Mutating a minibinder against a Nostocales integrase

Target, an integrase family protein from Nostocales (possibly a single domain): MQLRLLKIQYFYQIEDEAWRWVYGMLATYGLRNHEVFRLDFGAIARGDYIVNVGENSKTGARRVWPCYPEWFSQFNLQEVTLPKVNLDRPNADIGHAVTLWFHRHIPFQPYDLRHCWAVRTLEFGLDVSLAAQQMGHSAQIHTELYHHWINERHHQRAFELMMHRSERPTPPVVLGYSKDVKSVD

Starting binder, 64 residues: MSKLEEFFKEQAEELKEYGISPEEAKKFFKWFAKKYGKKVNDKNPEDFKSDVMDDLEEWLEKFR

Backbone model:
């Protein structure tokens, strides 16, 4: 398994500013390869770190939140910089341009960044249905592709996050017991 | 066996981990090859490795 830290370090090794931007977007939002070219770039340039995938993408419009909003600033994603790709081509051809660039310059595939995003949502405790919607596929498909990553650490972390909720439900008070439990008043 | 056929065989083996049967993988790669036409061929099938996973998502949504 490749560590998430190792993948973030590759961002800083990319010399081409446009492909570095593409890398950062894929890493931050887990987009499909072609979707990085099908965004509302005006909103991004104005500083909206919640990205909008357009109707002209494979699965249509949706919004995607970053699990690490700090990466929007850290990767300078507000400065939209597109590589020279003919955007009038079909989505499959545009997506393949990303695959080819990665194959020649990066020791892993662009899908690995989307996979890391899905795994990250497990660690952040994002509901599976919400993660699936943000990835643009059904909860069933999301589970089939990423369920095997769920382990005891994810269970323990989810429990710990729930314990730190300010609104955590507490057990019902059992009135009438004399054993150290007092009724309210 | 061509380089492209060997690539599809290797990818199909990896897809077993995601619950994709060999028969499903055969159907998927037939669809995959049709989608890309002559662009996917024996010269550099590894160029399409990342497209396999992206397109698998689409195929599962449409045909499963």
């Amino acid at each position: 398994m490749q560590l998430r830290l190792l993948k973030i370090q590759y961002f800083y090794q990319i010399e081409d500013e446009a492909w570095r931007w593409v890398y950062g977007m894929l890493a931050t939002y887990g987009l499909r390869n072609h979707e990085v070219f099908r965004l509302d770039f005006g909103a991004i340039a104005r500083g909206d770190y919640i990205v909008n995938v357009g109707e002209n993408s494979k699965t249509g419009a949706r919004r995607v939140w970053p699990c690490y909003p700090e990466w929007f600033s850290q990767f300078n994603l507000q400065e939209v910089t597109l590589p020279k790709v003919n955007l009038d081509r079909p989505n499959a051809d545009i997506g393949h341009a990303v695959t080819l660039w990665f194959h020649r310059h990066i020791p892993f595939q662009p899908y690995d960044l989307r996979h890391c995003w899905a795994v990250r949502t497990l660690e952040f405790g994002l509901d599976v249905s919400l993660a699936a919607q943000q990835m643009g596929h059904s909860a069933q498909i999301h589970t089939e592709l990423y369920h095997h990553w769920i382990n005891e650490r994810h269970h323990q972390r989810a429990f710990e996050l729930m314990m730190h909720r300010s609104e955590r439900p507490t057990p019902p008070v059992v009135l009438g017991y004399s054993k150290d439990v007092k009724s309210v008043d | 066996m061509s380089k492209l056929e060997e690539f599809f065989k290797e990818q199909a083996e990896e897809l077993k981990e995601y619950g994709i049967s060999p028969e499903e993988a055969k159907k998927f790669f037939k669809w995959f090859a049709k989608k890309y036409g002559k662009k996917v061929n024996d010269k550099n099938p590894e160029d399409f490795k990342s497209d396999v996973m992206d397109d698998l998502e689409e195929w599962l949504e449409k045909f499963r």

The site is largely helical. The binder's third helix runs from target His96, Thr99 and Leu100, past Tyr111 and the positively charged Arg32, Lys58 and Arg114, to His137, Ser138 and Ile141. All structures and binding effects here are computed, not measured. Each step mutates the binder and is compared with the running best, initially the starting design.

Problem 1. Would Asp54Ala, Glu57Pro and Glu61Asp be a step backward?

Solution. Yes, predicted binding worsens, and no reliable pose emerges. Binder Glu57 had formed salt bridges with target Arg32 and Arg114. Proline removes that charge and may distort the helix, though the other mutations could contribute.

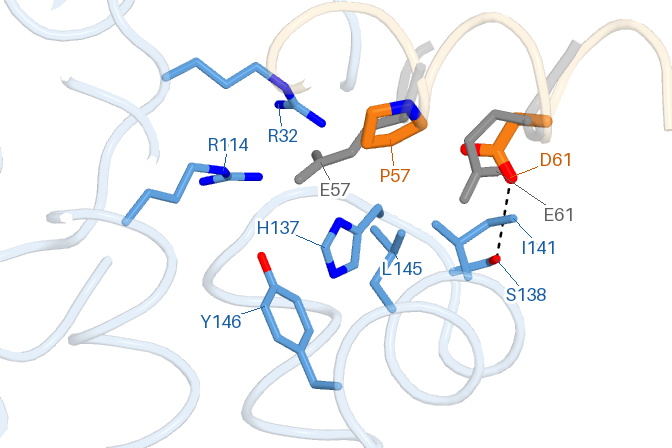
Glu57Pro and Glu61Asp near target Arg32, Arg114 and Ser138, with old side chains gray, new ones orange and target residues blue. These views use one predicted model apiece and draw its polar contacts as dashes; only those that persist from model to model count as bonds in the text.

Problem 2. Do Glu46Tyr, Asp47Ile and Arg64Pro weaken the interaction?

Solution. Yes, the modelled interaction weakens, and the pose is uncertain. Proline cannot keep binder Arg64's salt bridge to target Glu144. That may matter, as may the changes beside target Leu100 and His103.

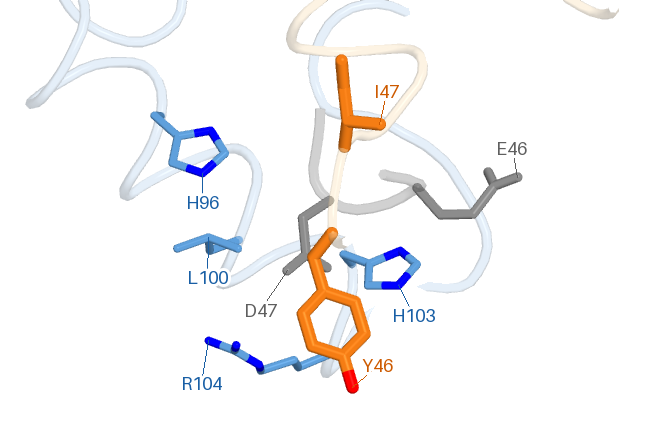
Asp47Ile and Glu46Tyr, overlaid on the earlier pose, near target Leu100 and His103.

Problem 3. Do Phe48Arg, Lys49Gln and Arg64Trp weaken binding?

Solution. Yes, they are predicted to, leaving no dependable pose. An aromatic ring against target His96, a lysine against target Gln109 and the partner of target Glu144 are all replaced, so the cause cannot be singled out.

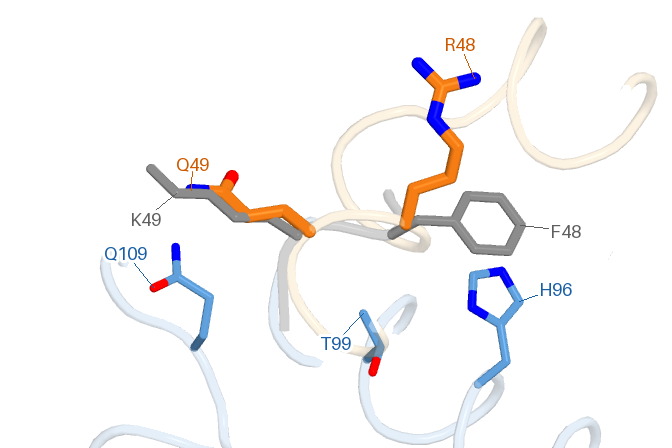
Lys49Gln and Phe48Arg, overlaid on the earlier pose, near target His96 and Gln109.

Problem 4. After Asn44Thr, how well does this binder bind?

Solution. About as well as before, by prediction. Neither side chain at this loop position makes lasting contact with the target. The starting design remains the running best.

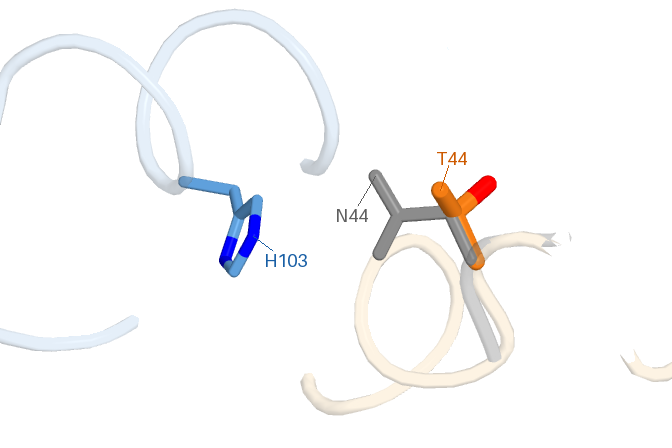
Asn44Thr near target His103.

Problem 5. Would Ser50Arg and Leu60Val compromise the binder's hold?

Solution. Yes, the computed hold is far weaker, with no trustworthy pose. Binder Ser50 sat against target Thr99, Gln109 and Pro110, where a long, charged arginine may fit poorly. Valine also shortens the side chain that met target Ile141.

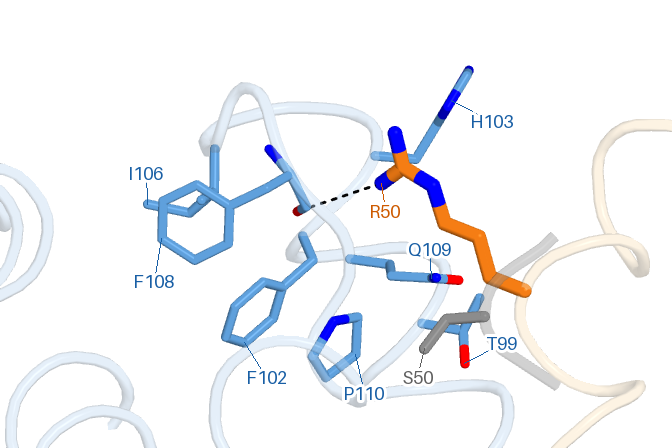
Ser50Arg among target Thr99, Phe102, Gln109 and Pro110.

Problem 6. Give a verdict on Asp51Thr with Glu61Asp: tighter, looser or the same?

Solution. Much looser in the prediction, and the binder cannot be placed reliably. Its Asp51 had hydrogen-bonded to target His96 and Thr99, and its Glu61 to target Ser138. The replacements are polar too, but may lack the reach or geometry for those bonds.

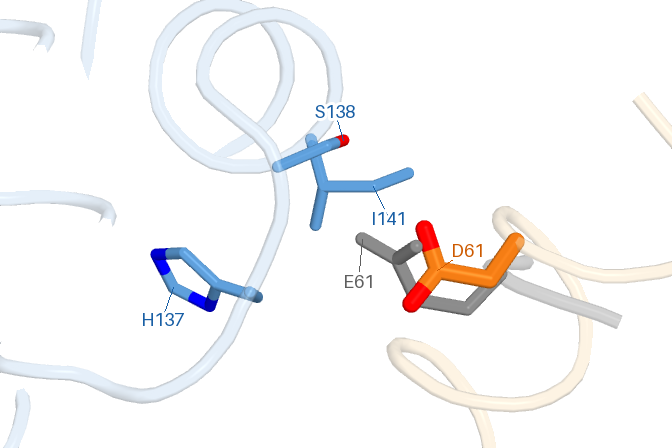
Glu61Asp beside target His137, Ser138 and Ile141.

Problem 7. Would Tyr36Ile, Lys49Arg and Glu61Ile set the binder back?

Solution. Yes, modelled binding worsens, and the pose is unresolved. Isoleucine cannot supply binder Glu61's side-chain hydrogen bonds to target Ser138. That is a plausible cause, although the mutations near target Ala92 and Gln109 come with it.

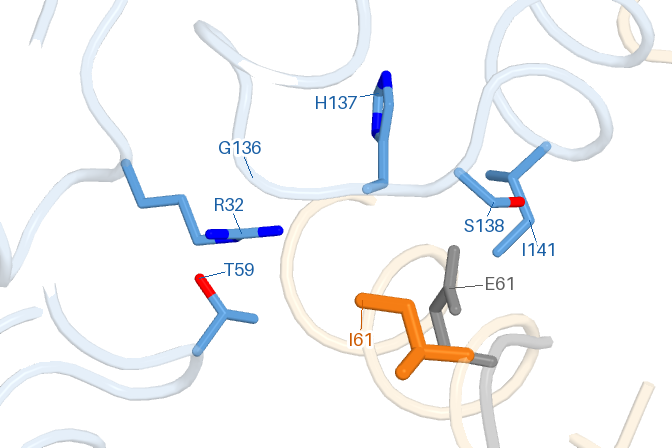
Glu61Ile near target His137, Ser138 and Ile141.

Problem 8. Do Asp47Glu, Phe48Tyr and Asp54Glu weaken the interaction?

Solution. No, the predicted interaction tightens greatly. Where binder Asp54 only grazed the target, Glu54 lies against target Arg32, Asn33 and Tyr111 and hydrogen-bonds to the Asn33 backbone. Binder Glu47 adds target His103 to its Leu100 contact, while Tyr48 stays on target His96.

Binder Asp55 loses its salt bridge to target Lys58. The glutamates' extra reach may outweigh that loss, but no mutation is tested alone. All three enter the running best.

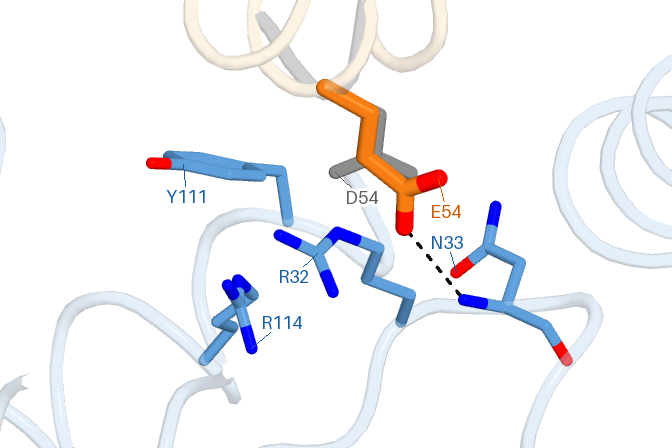
Asp54Glu beside target Arg32, Asn33, Tyr111 and Arg114.

Problem 9. Do Glu46Leu and Glu54Thr weaken binding?

Solution. Yes, sharply, according to the model. Binder Leu46 gains contact with target His103, but Thr54 touches only target Lys58, giving up Arg32, Asn33 and Tyr111. This suggests that position 54 benefits from a longer side chain.

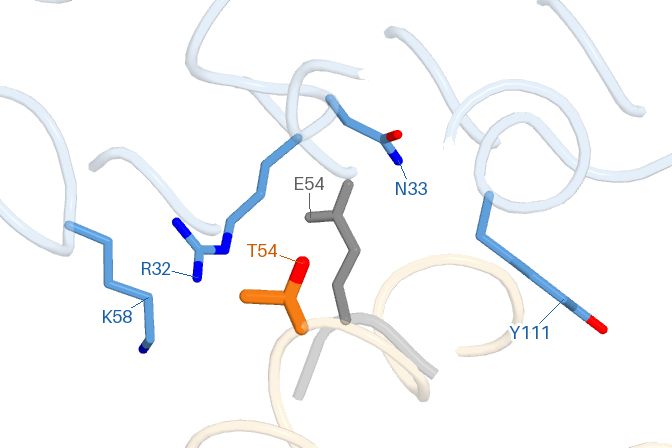
Glu54Thr near target Arg32, Asn33, Lys58 and Tyr111.

Problem 10. After Asp51Tyr and Arg64Trp, how well does this binder bind?

Solution. It is expected to bind far less well, and no convincing pose appears. A bulky ring probably cannot reproduce binder Asp51's hydrogen bonds to target His96 and Thr99, and tryptophan forfeits the salt bridge to target Glu144.

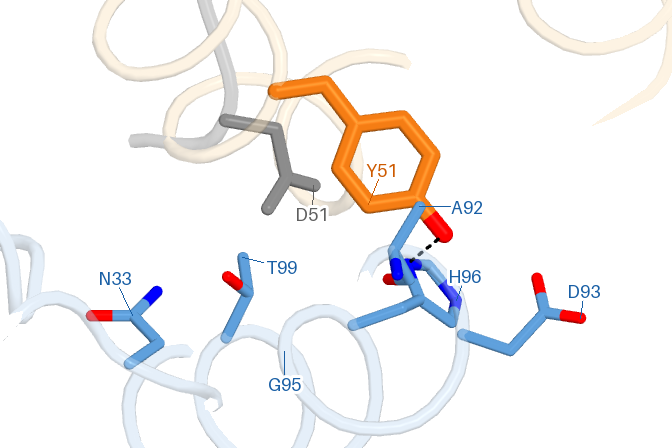
Asp51Tyr near target Gly95, His96 and Thr99.

Problem 11. Would Ser50Gly compromise the binder's hold?

Solution. Unlikely; the computed hold tightens. Glycine gives up serine's packing and its hydrogen bond to the target Tyr111 backbone, and bonds through its own backbone to target Gln109. Binder Glu54 gains a salt bridge to target Lys58 and trades packing against target Asn33 for another hydrogen bond. Removing serine may let the helix settle differently, and Gly50 joins the running best.

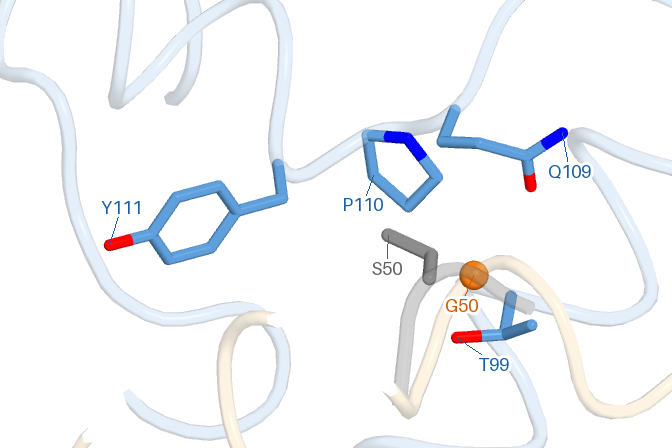
Ser50Gly beside target Thr99, Gln109, Pro110 and Tyr111.

Problem 12. Give a verdict on Leu60Tyr: tighter, looser or the same?

Solution. Looser, as modelled. Tyrosine keeps target Ile141 and adds Glu144, but binder Tyr18 leaves target Leu145 and binder Glu47 leaves target His103. The larger ring may disturb how the binder sits.

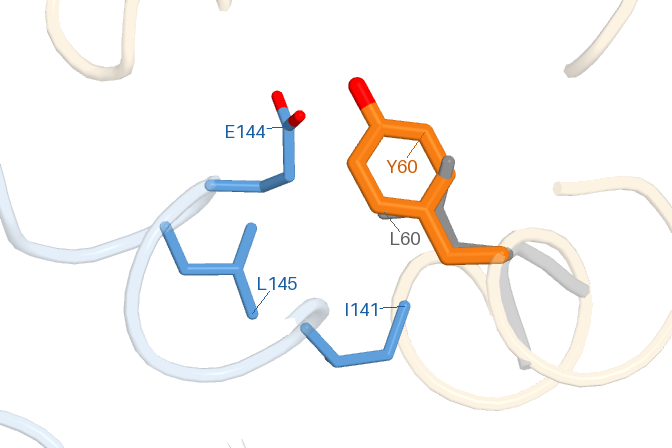
Leu60Tyr near target Ile141, Glu144 and Leu145.

Problem 13. Would Gly50Asn and Glu57Gly be a step backward?

Solution. Yes, a large one for predicted binding, with the pose left in doubt. Glycine at 57 removes the salt bridges to target Arg32 and Arg114 and the hydrogen bond to His137. The asparagine's share of the loss is unknown.

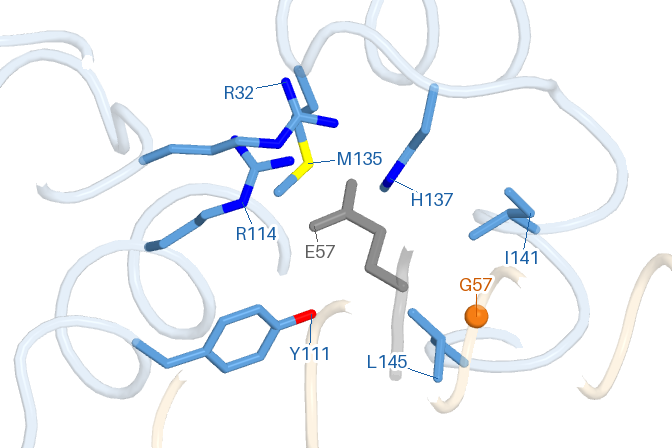
Glu57Gly near target Arg32, Arg114 and His137.

Problem 14. Do Glu17Gly and Gly50Phe weaken the interaction?

Solution. No, the modelled interaction tightens. Binder Phe50 replaces glycine's backbone bond with packing against target Thr99, Phe102, His103, Phe108, Gln109 and Pro110, a partly aromatic pocket well suited to a nonpolar ring. Binder Lys35 and Tyr36 now rest on target Ala92, and binder Lys39 on target Asp93.

Position 17 loses its hydrogen bond to target His148, and contacts with target His103, Ile141 and Leu145 lapse elsewhere. Filling the pocket is the likely gain, though it is not isolated. Both mutations enter the running best.

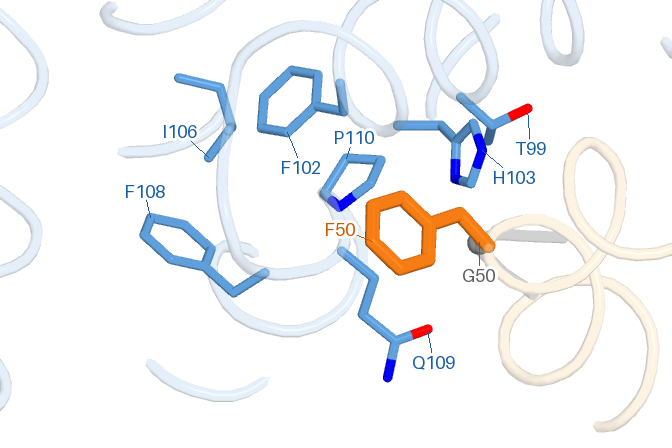
Gly50Phe among target Thr99, Phe102, His103, Phe108 and Pro110.

Problem 15. Does Glu61Pro weaken binding?

Solution. Yes, the predicted loss is large. Proline keeps only target Ile141, losing His137 and the hydrogen bonds to Ser138, and the packing at target Ala92 and Asp93 disappears. Both the missing carboxylate and strain in the helix could contribute.

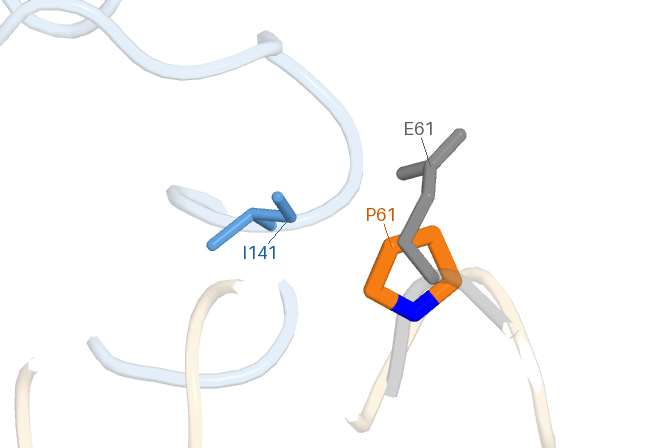
Glu61Pro near target Ile141, with the old binder overlaid on the new pose.

Problem 16. After Glu47Pro, how well does this binder bind?

Solution. Much less well, by prediction. Position 47 leaves target Leu100 and the pose shifts, dropping the packing at target Ala92 and Asp93 and bringing binder Glu14 near the like-charged target Asp112. Proline may alter the start of the binding helix.

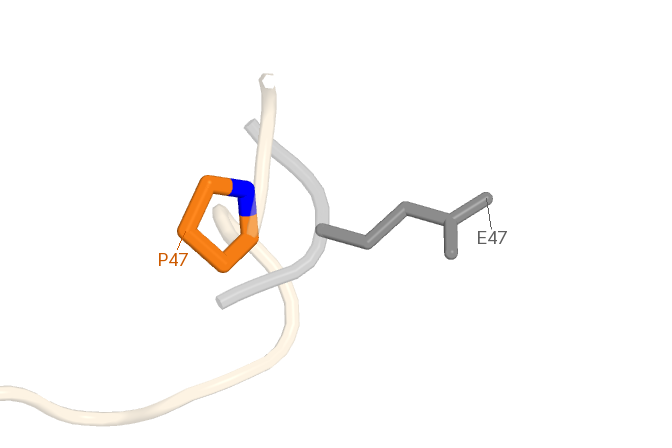
Glu47Pro, with the old binder overlaid on the new pose and no target residue close enough to draw.

Problem 17. Would Glu46Asp and Glu57Leu compromise the binder's hold?

Solution. Yes, the expected hold is far weaker. Position 46 only brushes target His103 either way. Binder Leu57 still touches target Tyr111 and Leu145 but loses the hydrogen bonds and arginine salt bridges, suggesting that packing cannot replace charge here.

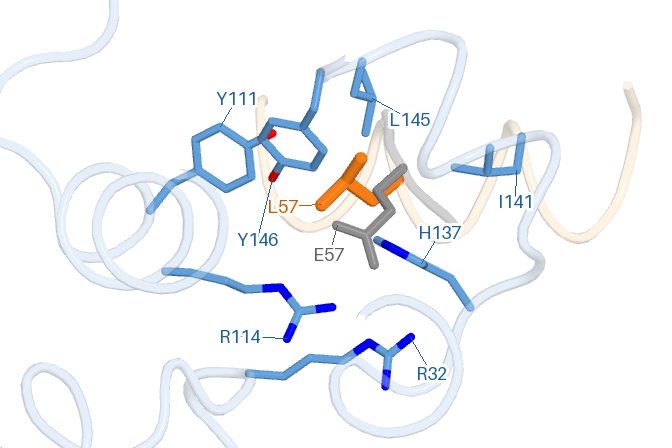
Glu57Leu near target Arg32, Tyr111, Arg114 and Leu145.

Problem 18. Give a verdict on Glu47Leu with Phe50Gly: tighter, looser or the same?

Solution. Looser in the model. Binder Leu47 keeps target Leu100 and adds His103, and contacts with target Ile141 and Leu145 return. However, glycine empties the pocket and the packing at target Ala92 and Asp93 goes. This supports a role for Phe50, though leucine may contribute to the loss.

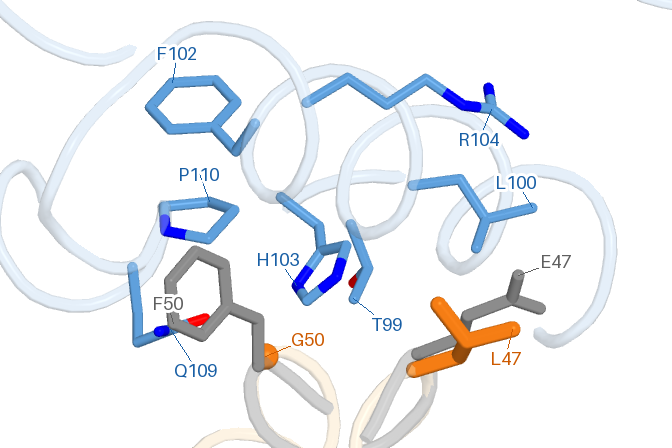
Phe50Gly and Glu47Leu near target Leu100, Phe102, His103 and Pro110.

The overall best comes from step 14 and carries Glu17Gly, Asp47Glu, Phe48Tyr, Ser50Phe and Asp54Glu. It is predicted to bind far better than the start, with a confidently modelled interface.

Final binder: MSKLEEFFKEQAEELKGYGISPEEAKKFFKWFAKKYGKKVNDKNPEEYKFDVMEDLEEWLEKFR

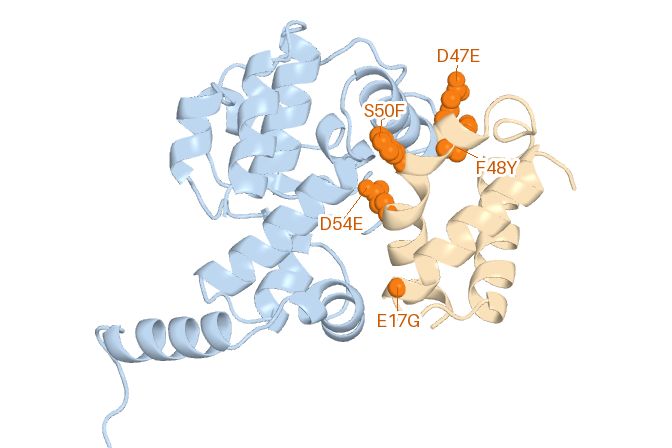
The final complex, with the target pale blue, the binder pale orange and side chains that differ from the start as orange spheres.

For this target, the predictions favor an intact third helix with acidic side chains along its binding face. They favor glutamate at binder position 57 for target Arg32 and Arg114, at 54 for Asn33 and Tyr111, and at 61 for Ser138, with aspartate at 51 for His96 and Thr99. They also favor phenylalanine at 50, in the pocket by target Phe102 and Phe108.

Binder Glu47 on target Leu100, Tyr48 on His96 and Arg64 on Glu144 complete the interface, though their individual benefits are less certain. The predictions disfavor proline in this helix, tyrosine at 60, and shortening or neutralizing the key acidic side chains.